Designing a minibinder for Ribonuclease 3

The target is Ribonuclease 3 from Planctomycetota: MLYDLNPAEIDQLLEECQHNLGYAFEDIELLKCCLTHTSAAKTRMDSNERLEFLGDAILGSLVCEKLFHQFPNSPEGELTRIKSAVVSRNTCTRLAREKDLDRFIFVGKGLAMTETLPESLLAGMFEAIIAGIYLDGGMEPVHQFLDPLIERENSKASRSVHGFNYKSLLQQYSQKKFSQTPIYELVDEKGPDHSKFFKVTAIIGEIQYEPAWGSTKKEAEQRAALNALRKNEDEHGEEWELPSMPDDV

The starting binder is: SEDEFIDKFLEEVDEQLEKVKEKADDDEKFEVELYFSYVYINGKTYPSLLAYVYNSKGKVAFQLRRYYA

Computed backbone of the complex, before any changes:
Amino acid sequence: MLYDLNPAEIDQLLEECQHNLGYAFEDIELLKCCLTHTSAAKTRMDSNERLEFLGDAILGSLVCEKLFHQFPNSPEGELTRIKSAVVSRNTCTRLAREKDLDRFIFVGKGLAMTETLPESLLAGMFEAIIAGIYLDGGMEPVHQFLDPLIERENSKASRSVHGFNYKSLLQQYSQKKFSQTPIYELVDEKGPDHSKFFKVTAIIGEIQYEPAWGSTKKEAEQRAALNALRKNEDEHGEEWELPSMPDDV
Amino acid sequence: SEDEFIDKFLEEVDEQLEKVKEKADDDEKFEVELYFSYVYINGKTYPSLLAYVYNSKGKVAFQLRRYYA
């Protein structure tokens, strides 16, 4: 946190901040405004408060859009649960610290004399920076800044045993149609010892279905079950409301 | 294929990790997190891969994102 710096020191910190963001501002005064808490501003209108207001809406919109496409089979209630976790103050504070942005916030003397910043100030600054990037460069640089973070956080928040269960649907179908229970086999795995992608296939009797990759065995099994359901929809005329996946990539 | 996409991605992760290790202490430990997800580009949904690699201080050393185009 920053207090009572000369212009040269401010210029250097703004340059470091842009490096950490991966975005070079056309209007550097806009970045400075993003980094200015009300305690350090001459007026509230010179602080990041209005930018935080706008940034909250932009972040919410992008998280929702990503969730809509990342989890095309999840009901609205599950999407809402994930969104709430990803846009939370705790998450925004953690993301700000991951980017070392706590080094660049301007605060008034009283706050500068404390050992730690209130976490709400970091979360607000993170949202303000989103708005700053948007106003300065449009949505493309916002996507470059946020997309990897949002995709990671959405995936982490979605890792639950309570999602839609294609394995259960396939089991019900397999018992009814073939009097058999599906089994799932791991057919490949790739990556370092403690973090791998897993390739799984679903098997019903002697029929082995199209395998699927996932970042956990459970995810791969669900996707393999979906592949099996799609195959049986095609071959036996079943009409499940299965998700559409791109055929040509 | 998806298999080739994953192989190429992991090769890129390994290459970046070696570059980061060259600048670090010989015994520094790095943690790799891998994510399989989807992205929406120009009206189409693509499988995508994301890696976050953390240094011993818990900070992101690098990240890598690719989608199957």
């Amino acid at each position: 946190m920053l207090y009572d710096l000369n212009p040269a020191e401010i210029d250097q910190l703004l340059e470091e901040c842009q490096h950490n963001l991966g975005y070079a501002f056309e209007d550097i005064e806009l970045l400075k405004c993003c980094l200015t808490h009300t305690s350090a501003a001459k007026t509230r209108m010179d602080s990041n408060e209005r930018l935080e207001f706008l940034g909250d809406a932009i972040l919410g919109s992008l998280v929702c859009e990503k969730l809509f496409h990342q989890f095309p089979n999840s009901p609205e209630g599950e999407l809402t649960r994930i969104k709430s976790a990803v846009v939370s103050r705790n998450t925004c504070t953690r993301l700000a610290r991951e980017k070392d942005l706590d080094r660049f916030i301007f605060v008034g003397k009283g706050l500068a004399m404390t050992e730690t910043l209130p976490e709400s100030l970091l979360a607000g600054m993170f949202e303000a920076i989103i708005a700053g990037i948007y106003l300065d460069g449009g949505m493309e640089p916002v996507h470059q800044f946020l997309d990897p973070l949002i995709e990671r956080e959405n995936s982490k928040a979605s890792r639950s045993v309570h999602g839609f269960n294609y394995k259960s649907l396939l089991q019900q179908y397999s018992q009814k149609k073939f009097s058999q229970t599906p089994i799932y086999e791991l057919v490949d795995e790739k990556g370092p010892d403690h973090s791998k992608f897993f390739k799984v296939t679903a098997i019903i009797g002697e029929i082995q279905y199209e395998p699927a990759w996932g970042s956990t065995k459970k995810e791969a099994e669900q996707r393999a079950a979906l592949n099996a359901l799609r195959k049986n929809e095609d071959e036996h005329g079943e009409e499940w409301e299965l998700p559409s996946m791109p055929d040509d990539v | 294929s998806e298999d080739e996409f994953i192989d190429k991605f992991l090769e890129e992760v390994d290459e970046q990790l070696e570059k980061v290790k060259e600048k670090a202490d010989d015994d520094e430990k790095f943690e790799v997190e891998l994510y399989f997800s989807y992205v929406y580009i120009n009206g189409k949904t693509y499988p995508s891969l994301l890696a976050y690699v953390y240094n011993s201080k818990g900070k992101v050393a690098f990240q890598l994102r690719r989608y199957y185009a």

All structures here are computed, and the binding outcomes are predictions drawn from them, not measurements.

1. What does Asp7→Tyr/Tyr35→Glu/Leu49→Arg do to the starting binder? Predicted affinity decreases, and the candidate cannot be placed reliably on the target. The changes remove a salt bridge to target Lys190, an aromatic ring against target Arg152 and Lys156, and a nonpolar partner for target Phe197. Any of these could matter. The starting design remains the parent sequence, on which the next changes are made.

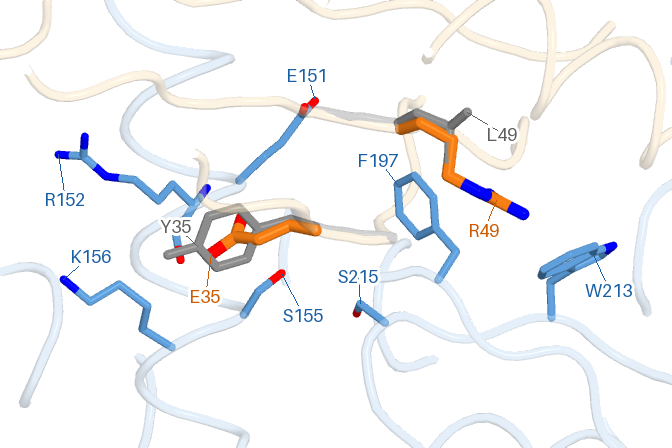
Tyr35→Glu/Leu49→Arg laid onto the earlier pose near target Arg152, Lys156 and Phe197, with old side chains gray, new ones orange and target residues blue. Dashes in these pictures mark polar contacts in a single prediction; some don't hold up in repeat predictions, and the text doesn't count them.

2. How does Glu2→Met/Leu49→Met/Tyr68→Met fare? It is predicted to bind more weakly, with no dependable pose, and is dropped. Binder Glu2 only grazes target Trp213 and binder Tyr68 has no lasting contact, so suspicion falls on replacing the branched Leu49 beside target Phe197, though that change is not isolated.

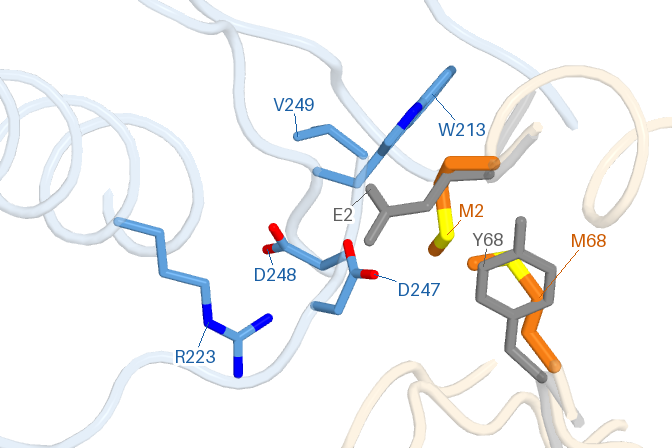
Glu2→Met/Tyr68→Met with target Trp213, Asp248 and Val249.

3. What follows from Ser37→Asn/Val39→Ile/Thr45→Pro? Predicted affinity increases, making this the parent sequence. On the binder's first strand, Ser37 and Val39 hardly reach the target, whereas the longer Asn37 hydrogen-bonds to target Gln70 and Ser155, and Ile39 rests against Gln70. On the second strand, Pro45 extends threonine's contact with target Pro246 to Ser244 and Met245. Better filling of gaps plausibly explains the joint gain.

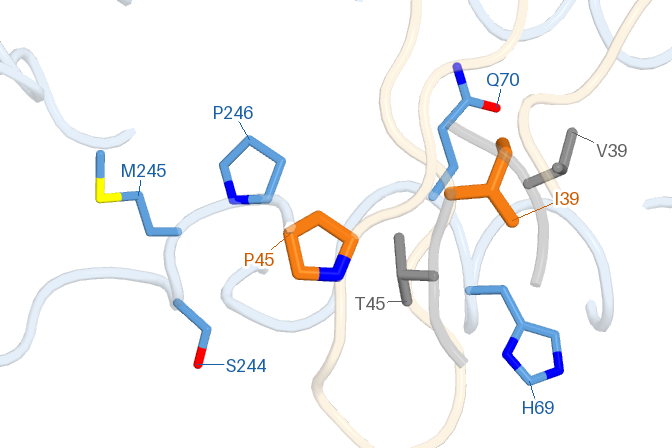
Thr45→Pro/Val39→Ile near target Gln70, Ser244, Met245 and Pro246, with the old binder laid onto the new pose.

4. What about Tyr40→Ile/Lys59→Arg/Ala69→Asn? Predicted affinity decreases, so the parent sequence stays. Binder Tyr40 lies against target Pro72 and Pro243 while its backbone hydrogen-bonds to target His69; isoleucine keeps only the Pro72 contact. Binder Arg59 retains the salt bridge to target Asp100 but loses the hydrogen bond to target Arg97, and binder position 69 stays clear of the interface.

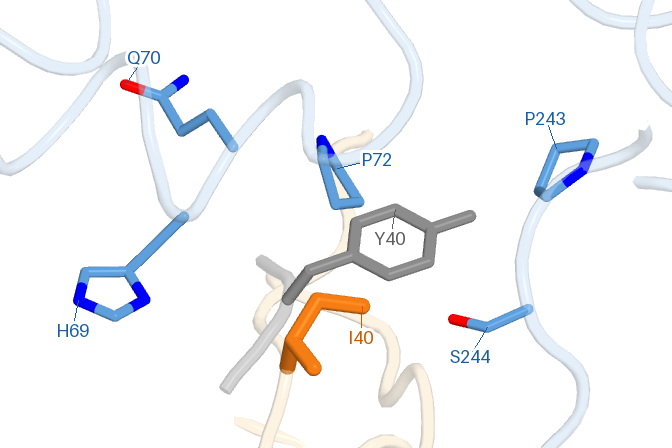
Tyr40→Ile with target His69, Pro72 and Pro243.

5. How does Tyr38→Glu/Tyr52→Phe/Tyr68→Ser compare? This candidate is predicted to bind more tightly and becomes the parent sequence. Binder Glu38 forms a salt bridge with target Arg223, which tyrosine only leaned on. Binder Phe52 gives up hydrogen bonds to the backbone of target Pro148 and Leu149 but still covers both, and Ser68 keeps touching target Val249. The charge pair may help, although the changes cannot be credited separately.

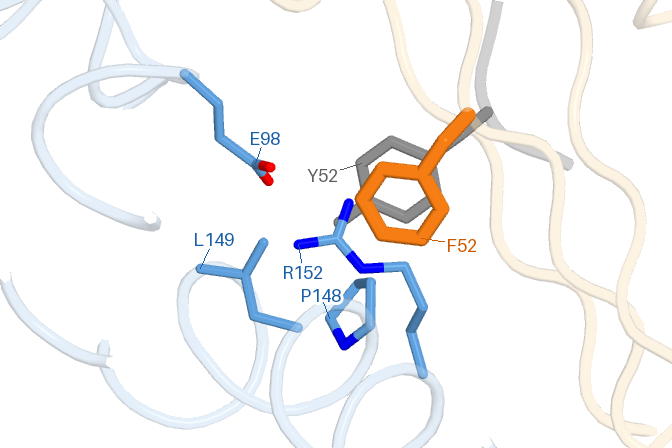
Tyr52→Phe with target Pro148, Leu149 and Arg152.

6. What happens with Leu34→Ser/Tyr35→Trp/Phe36→Leu? Predicted affinity decreases sharply, the pose becomes uncertain, and the candidate is discarded. In the parent sequence, Leu34 and Phe36 both press on target Phe197, with Phe36 also reaching target Trp213. Shrinking both may strip too much cover from this aromatic patch, while tryptophan adds bulk where Tyr35 meets target Arg152 and Lys156.

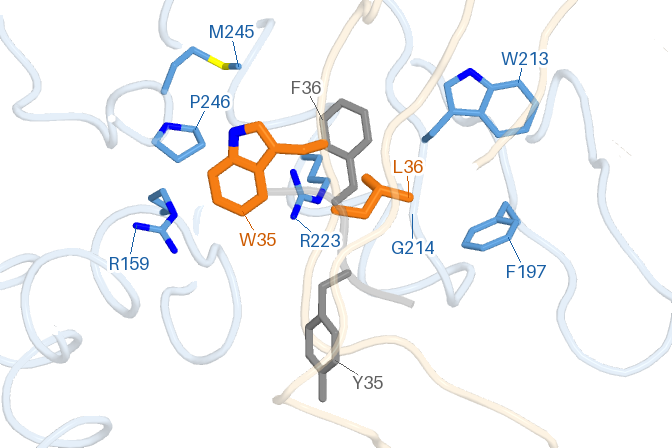
Phe36→Leu/Tyr35→Trp with target Arg159, Phe197, Trp213 and Arg223.

7. What does Leu49→Lys do alone? The binder is predicted to bind much more weakly, so leucine stays. Lysine still touches target Phe197, but binder Val32 and Ile39 lose packing on target Ser195 and Gln70, respectively. A charge probably suits this nonpolar spot poorly. Since the arginine and methionine candidates also lost ground, leucine's shape may matter too.

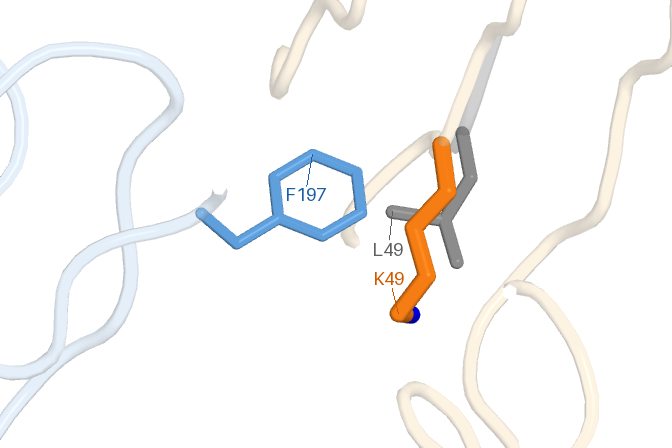
Leu49→Lys beside target Phe197.

8. What is the effect of Leu34→Trp/Tyr40→Leu/Leu50→Trp? Predicted affinity decreases greatly, with no trustworthy placement, and the parent sequence is unchanged. Binder Leu34 fits against target Lys196 and Phe197, and binder Leu50 against target Pro148, Glu151 and Arg152. Tryptophans may crowd these sites, and the ring that meets target His69 and Pro72 is also gone.

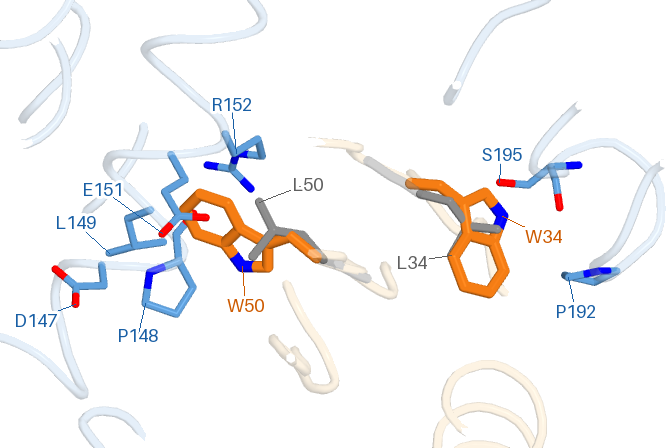
Leu34→Trp/Leu50→Trp laid onto the earlier pose near target Pro148, Glu151, Arg152 and Ser195.

9. Where does Leu50→Thr/Val60→Lys/Arg65→Lys lead? The candidate is predicted to bind far more weakly and is set aside. The binder shifts, and none of the new residues holds a stable contact. Lost are Leu50's packing around target Pro148, Val60's backbone pairing with target Glu98, and Arg65's salt bridges to target Asp147 and Glu151. Keeping a positive charge at binder position 65 does not suffice in this combination.

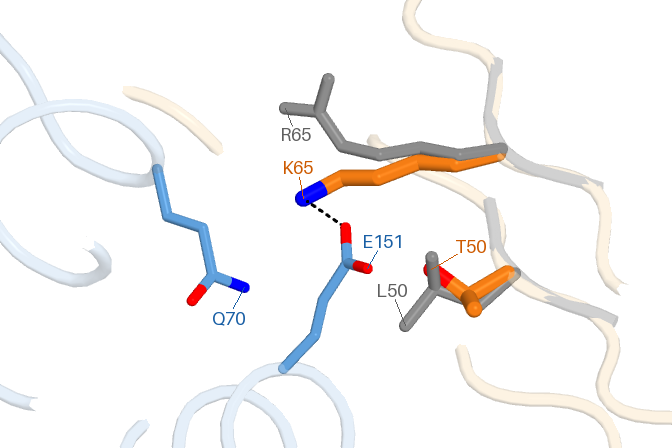
Arg65→Lys/Leu50→Thr near target Gln70 and Glu151, with the old binder laid onto the new pose.

10. How does Leu10→Phe/Tyr35→Phe/Phe36→Ile perform? Predicted affinity is about the same, and the changes are not kept. Binder Phe10 matches leucine's contacts with target Lys190, Gly191 and Phe197, while Phe35 spreads onto target Ser155 and Arg159. Binder Ile36 still covers target Phe197 and Trp213 but no longer packs against Ser215 or Arg223. These nonpolar replacements seem tolerated together.

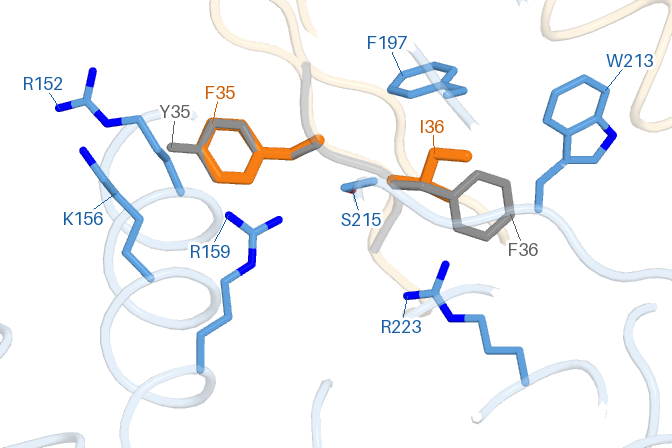
Phe36→Ile/Tyr35→Phe with target Arg152, Lys156, Phe197 and Trp213.

11. What comes of Glu2→Leu? Predicted affinity increases, and this candidate takes over as the parent sequence. At the start of the binder's helix, glutamate touches target Val249; leucine keeps that contact and adds target Trp213. A nonpolar side chain likely suits these neighbors better than a charge. The earlier methionine here came with other changes, so it is not a clean comparison.

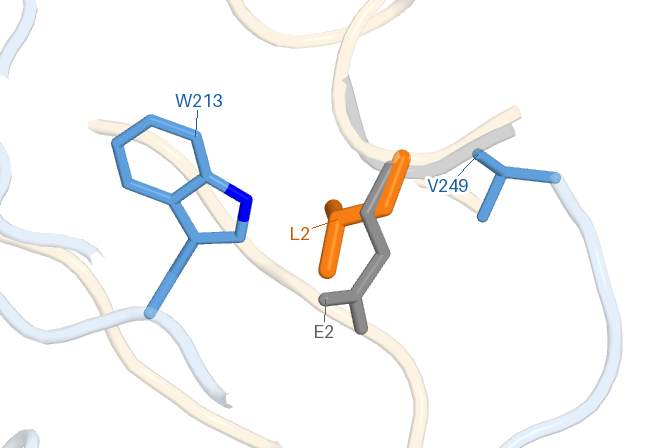
Glu2→Leu with target Trp213 and Val249.

12. Does Lys59→Arg make a difference? Predicted affinity is essentially unchanged, so lysine stays. From this binder loop, either residue forms salt bridges with target Asp100 and Asp102 and hydrogen-bonds to the backbone of target Arg97. The acidic patch appears to accept either long, positive side chain.

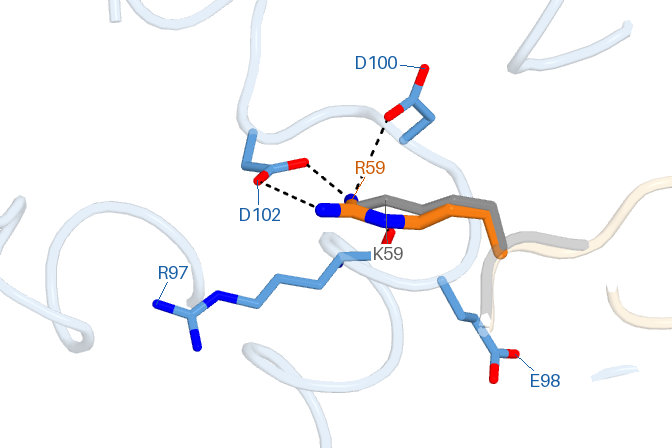
Lys59→Arg with target Arg97, Glu98, Asp100 and Asp102.

13. And Ile39→Val, which restores the starting residue? The binder is predicted to bind more weakly, so isoleucine is retained. It rests on target Gln70 and Glu151, whereas valine, a carbon shorter, only brushes Glu151. That extra reach probably contributed to the gain in candidate 3.

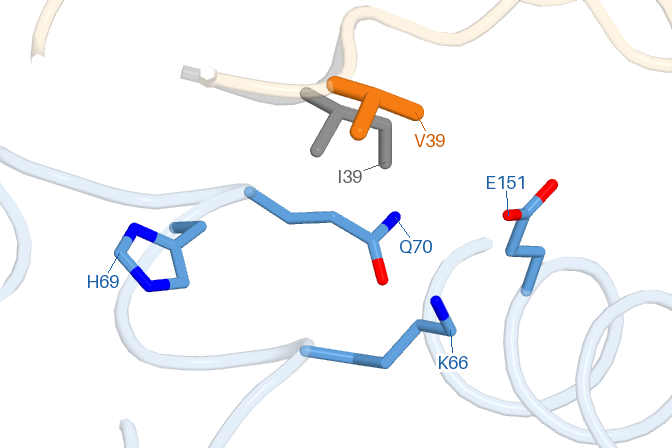
Ile39→Val with target Gln70 and Glu151.

14. What results from Leu2→Phe/Val32→Tyr/Lys59→Trp? Predicted affinity decreases, and the parent sequence stands. Binder Phe2 trades target Trp213 for Pro246, and binder Tyr32 keeps target Pro192 but loses Ser195. Binder Trp59 touches target Asp100 yet, being uncharged, cannot replace lysine's salt bridges. Each larger ring gives up an existing interaction, so the cost may be shared.

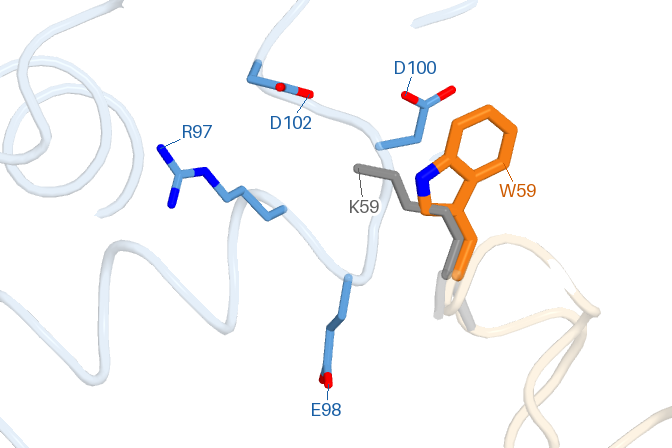
Lys59→Trp with target Arg97, Asp100 and Asp102.

15. How does Lys44→His/Lys59→His/Arg65→Asp turn out? It is predicted to bind much more weakly and is not adopted. The binder moves, and its Asp65 pairs with target Arg159, where arginine had paired with target Glu151. Binder His59 loses the acidic patch, while position 44 had little contact to lose. Removing positive charges that face target carboxylates is a likely cause.

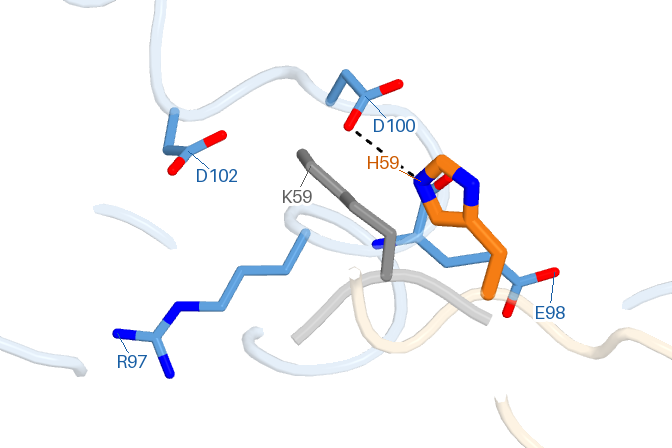
Lys59→His with target Arg97, Asp100 and Asp102.

16. What does Glu33→Ala/Ile41→Gln/Phe52→Trp bring? Predicted affinity decreases, leaving the parent sequence in place. Binder positions 33 and 41 are marginal to the interface, and Trp52 meets the same target residues as phenylalanine: Pro148, Leu149 and Arg152. Binder Lys59 loses its salt bridge to target Asp102, but the contacts offer no clear explanation.

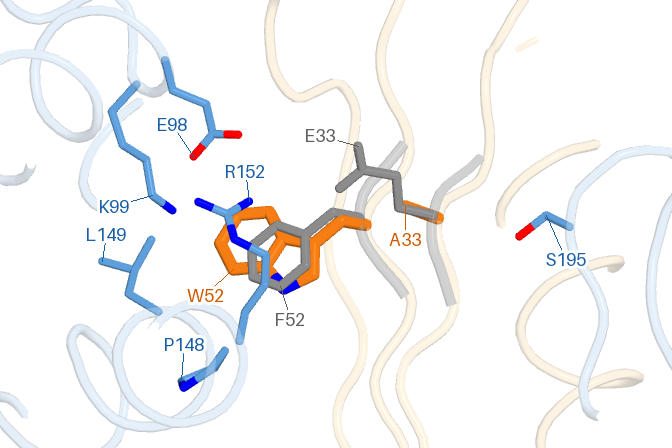
Phe52→Trp/Glu33→Ala with target Pro148, Leu149, Arg152 and Ser195.

The best design is candidate 11, which carries Glu2→Leu/Ser37→Asn/Tyr38→Glu/Val39→Ile/Thr45→Pro/Tyr52→Phe/Tyr68→Ser and is predicted to bind far more tightly than the start: SLDEFIDKFLEEVDEQLEKVKEKADDDEKFEVELYFNEIYINGKPYPSLLAFVYNSKGKVAFQLRRYSA

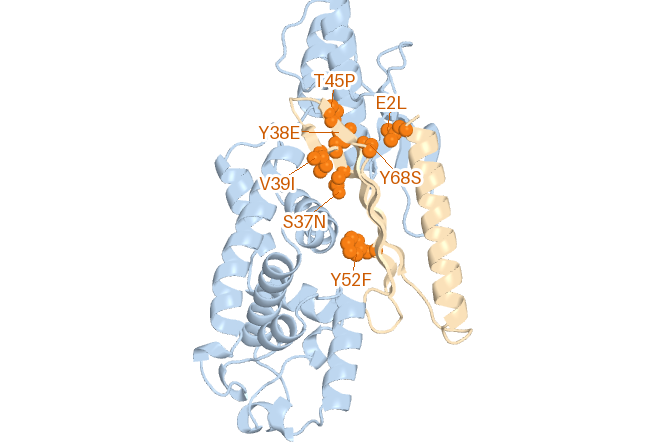
The whole final complex, with the target pale blue, the binder pale orange and side chains that differ from the start as orange spheres.

What does this target want from a binder? The predictions favor nonpolar cover for target Phe197 and Trp213, supplied by binder Leu2, Ile6, Phe9, Leu10, Leu34 and Phe36, with leucine kept at position 49. They also favor binder Leu50 and Phe52 over target Pro148 and Arg152, isoleucine at 39 to reach target Gln70, and Tyr40 beside target His69 and Pro72. Binder Asn37, Glu38 and Pro45 belong to favorable combinations, though none is tested alone.

Among charges, the predictions favor lysine or arginine at binder position 59, facing target Asp100 and Asp102, and arginine at 65, facing target Glu151. They argue against a charge at binder position 49 or a shorter side chain at 39. Less certainly, because the changes come in groups, they discourage shrinking 34 and 36 together, removing the ring at 40, giving up the positive charges at 59 and 65, and putting tryptophan into sites that are already filled.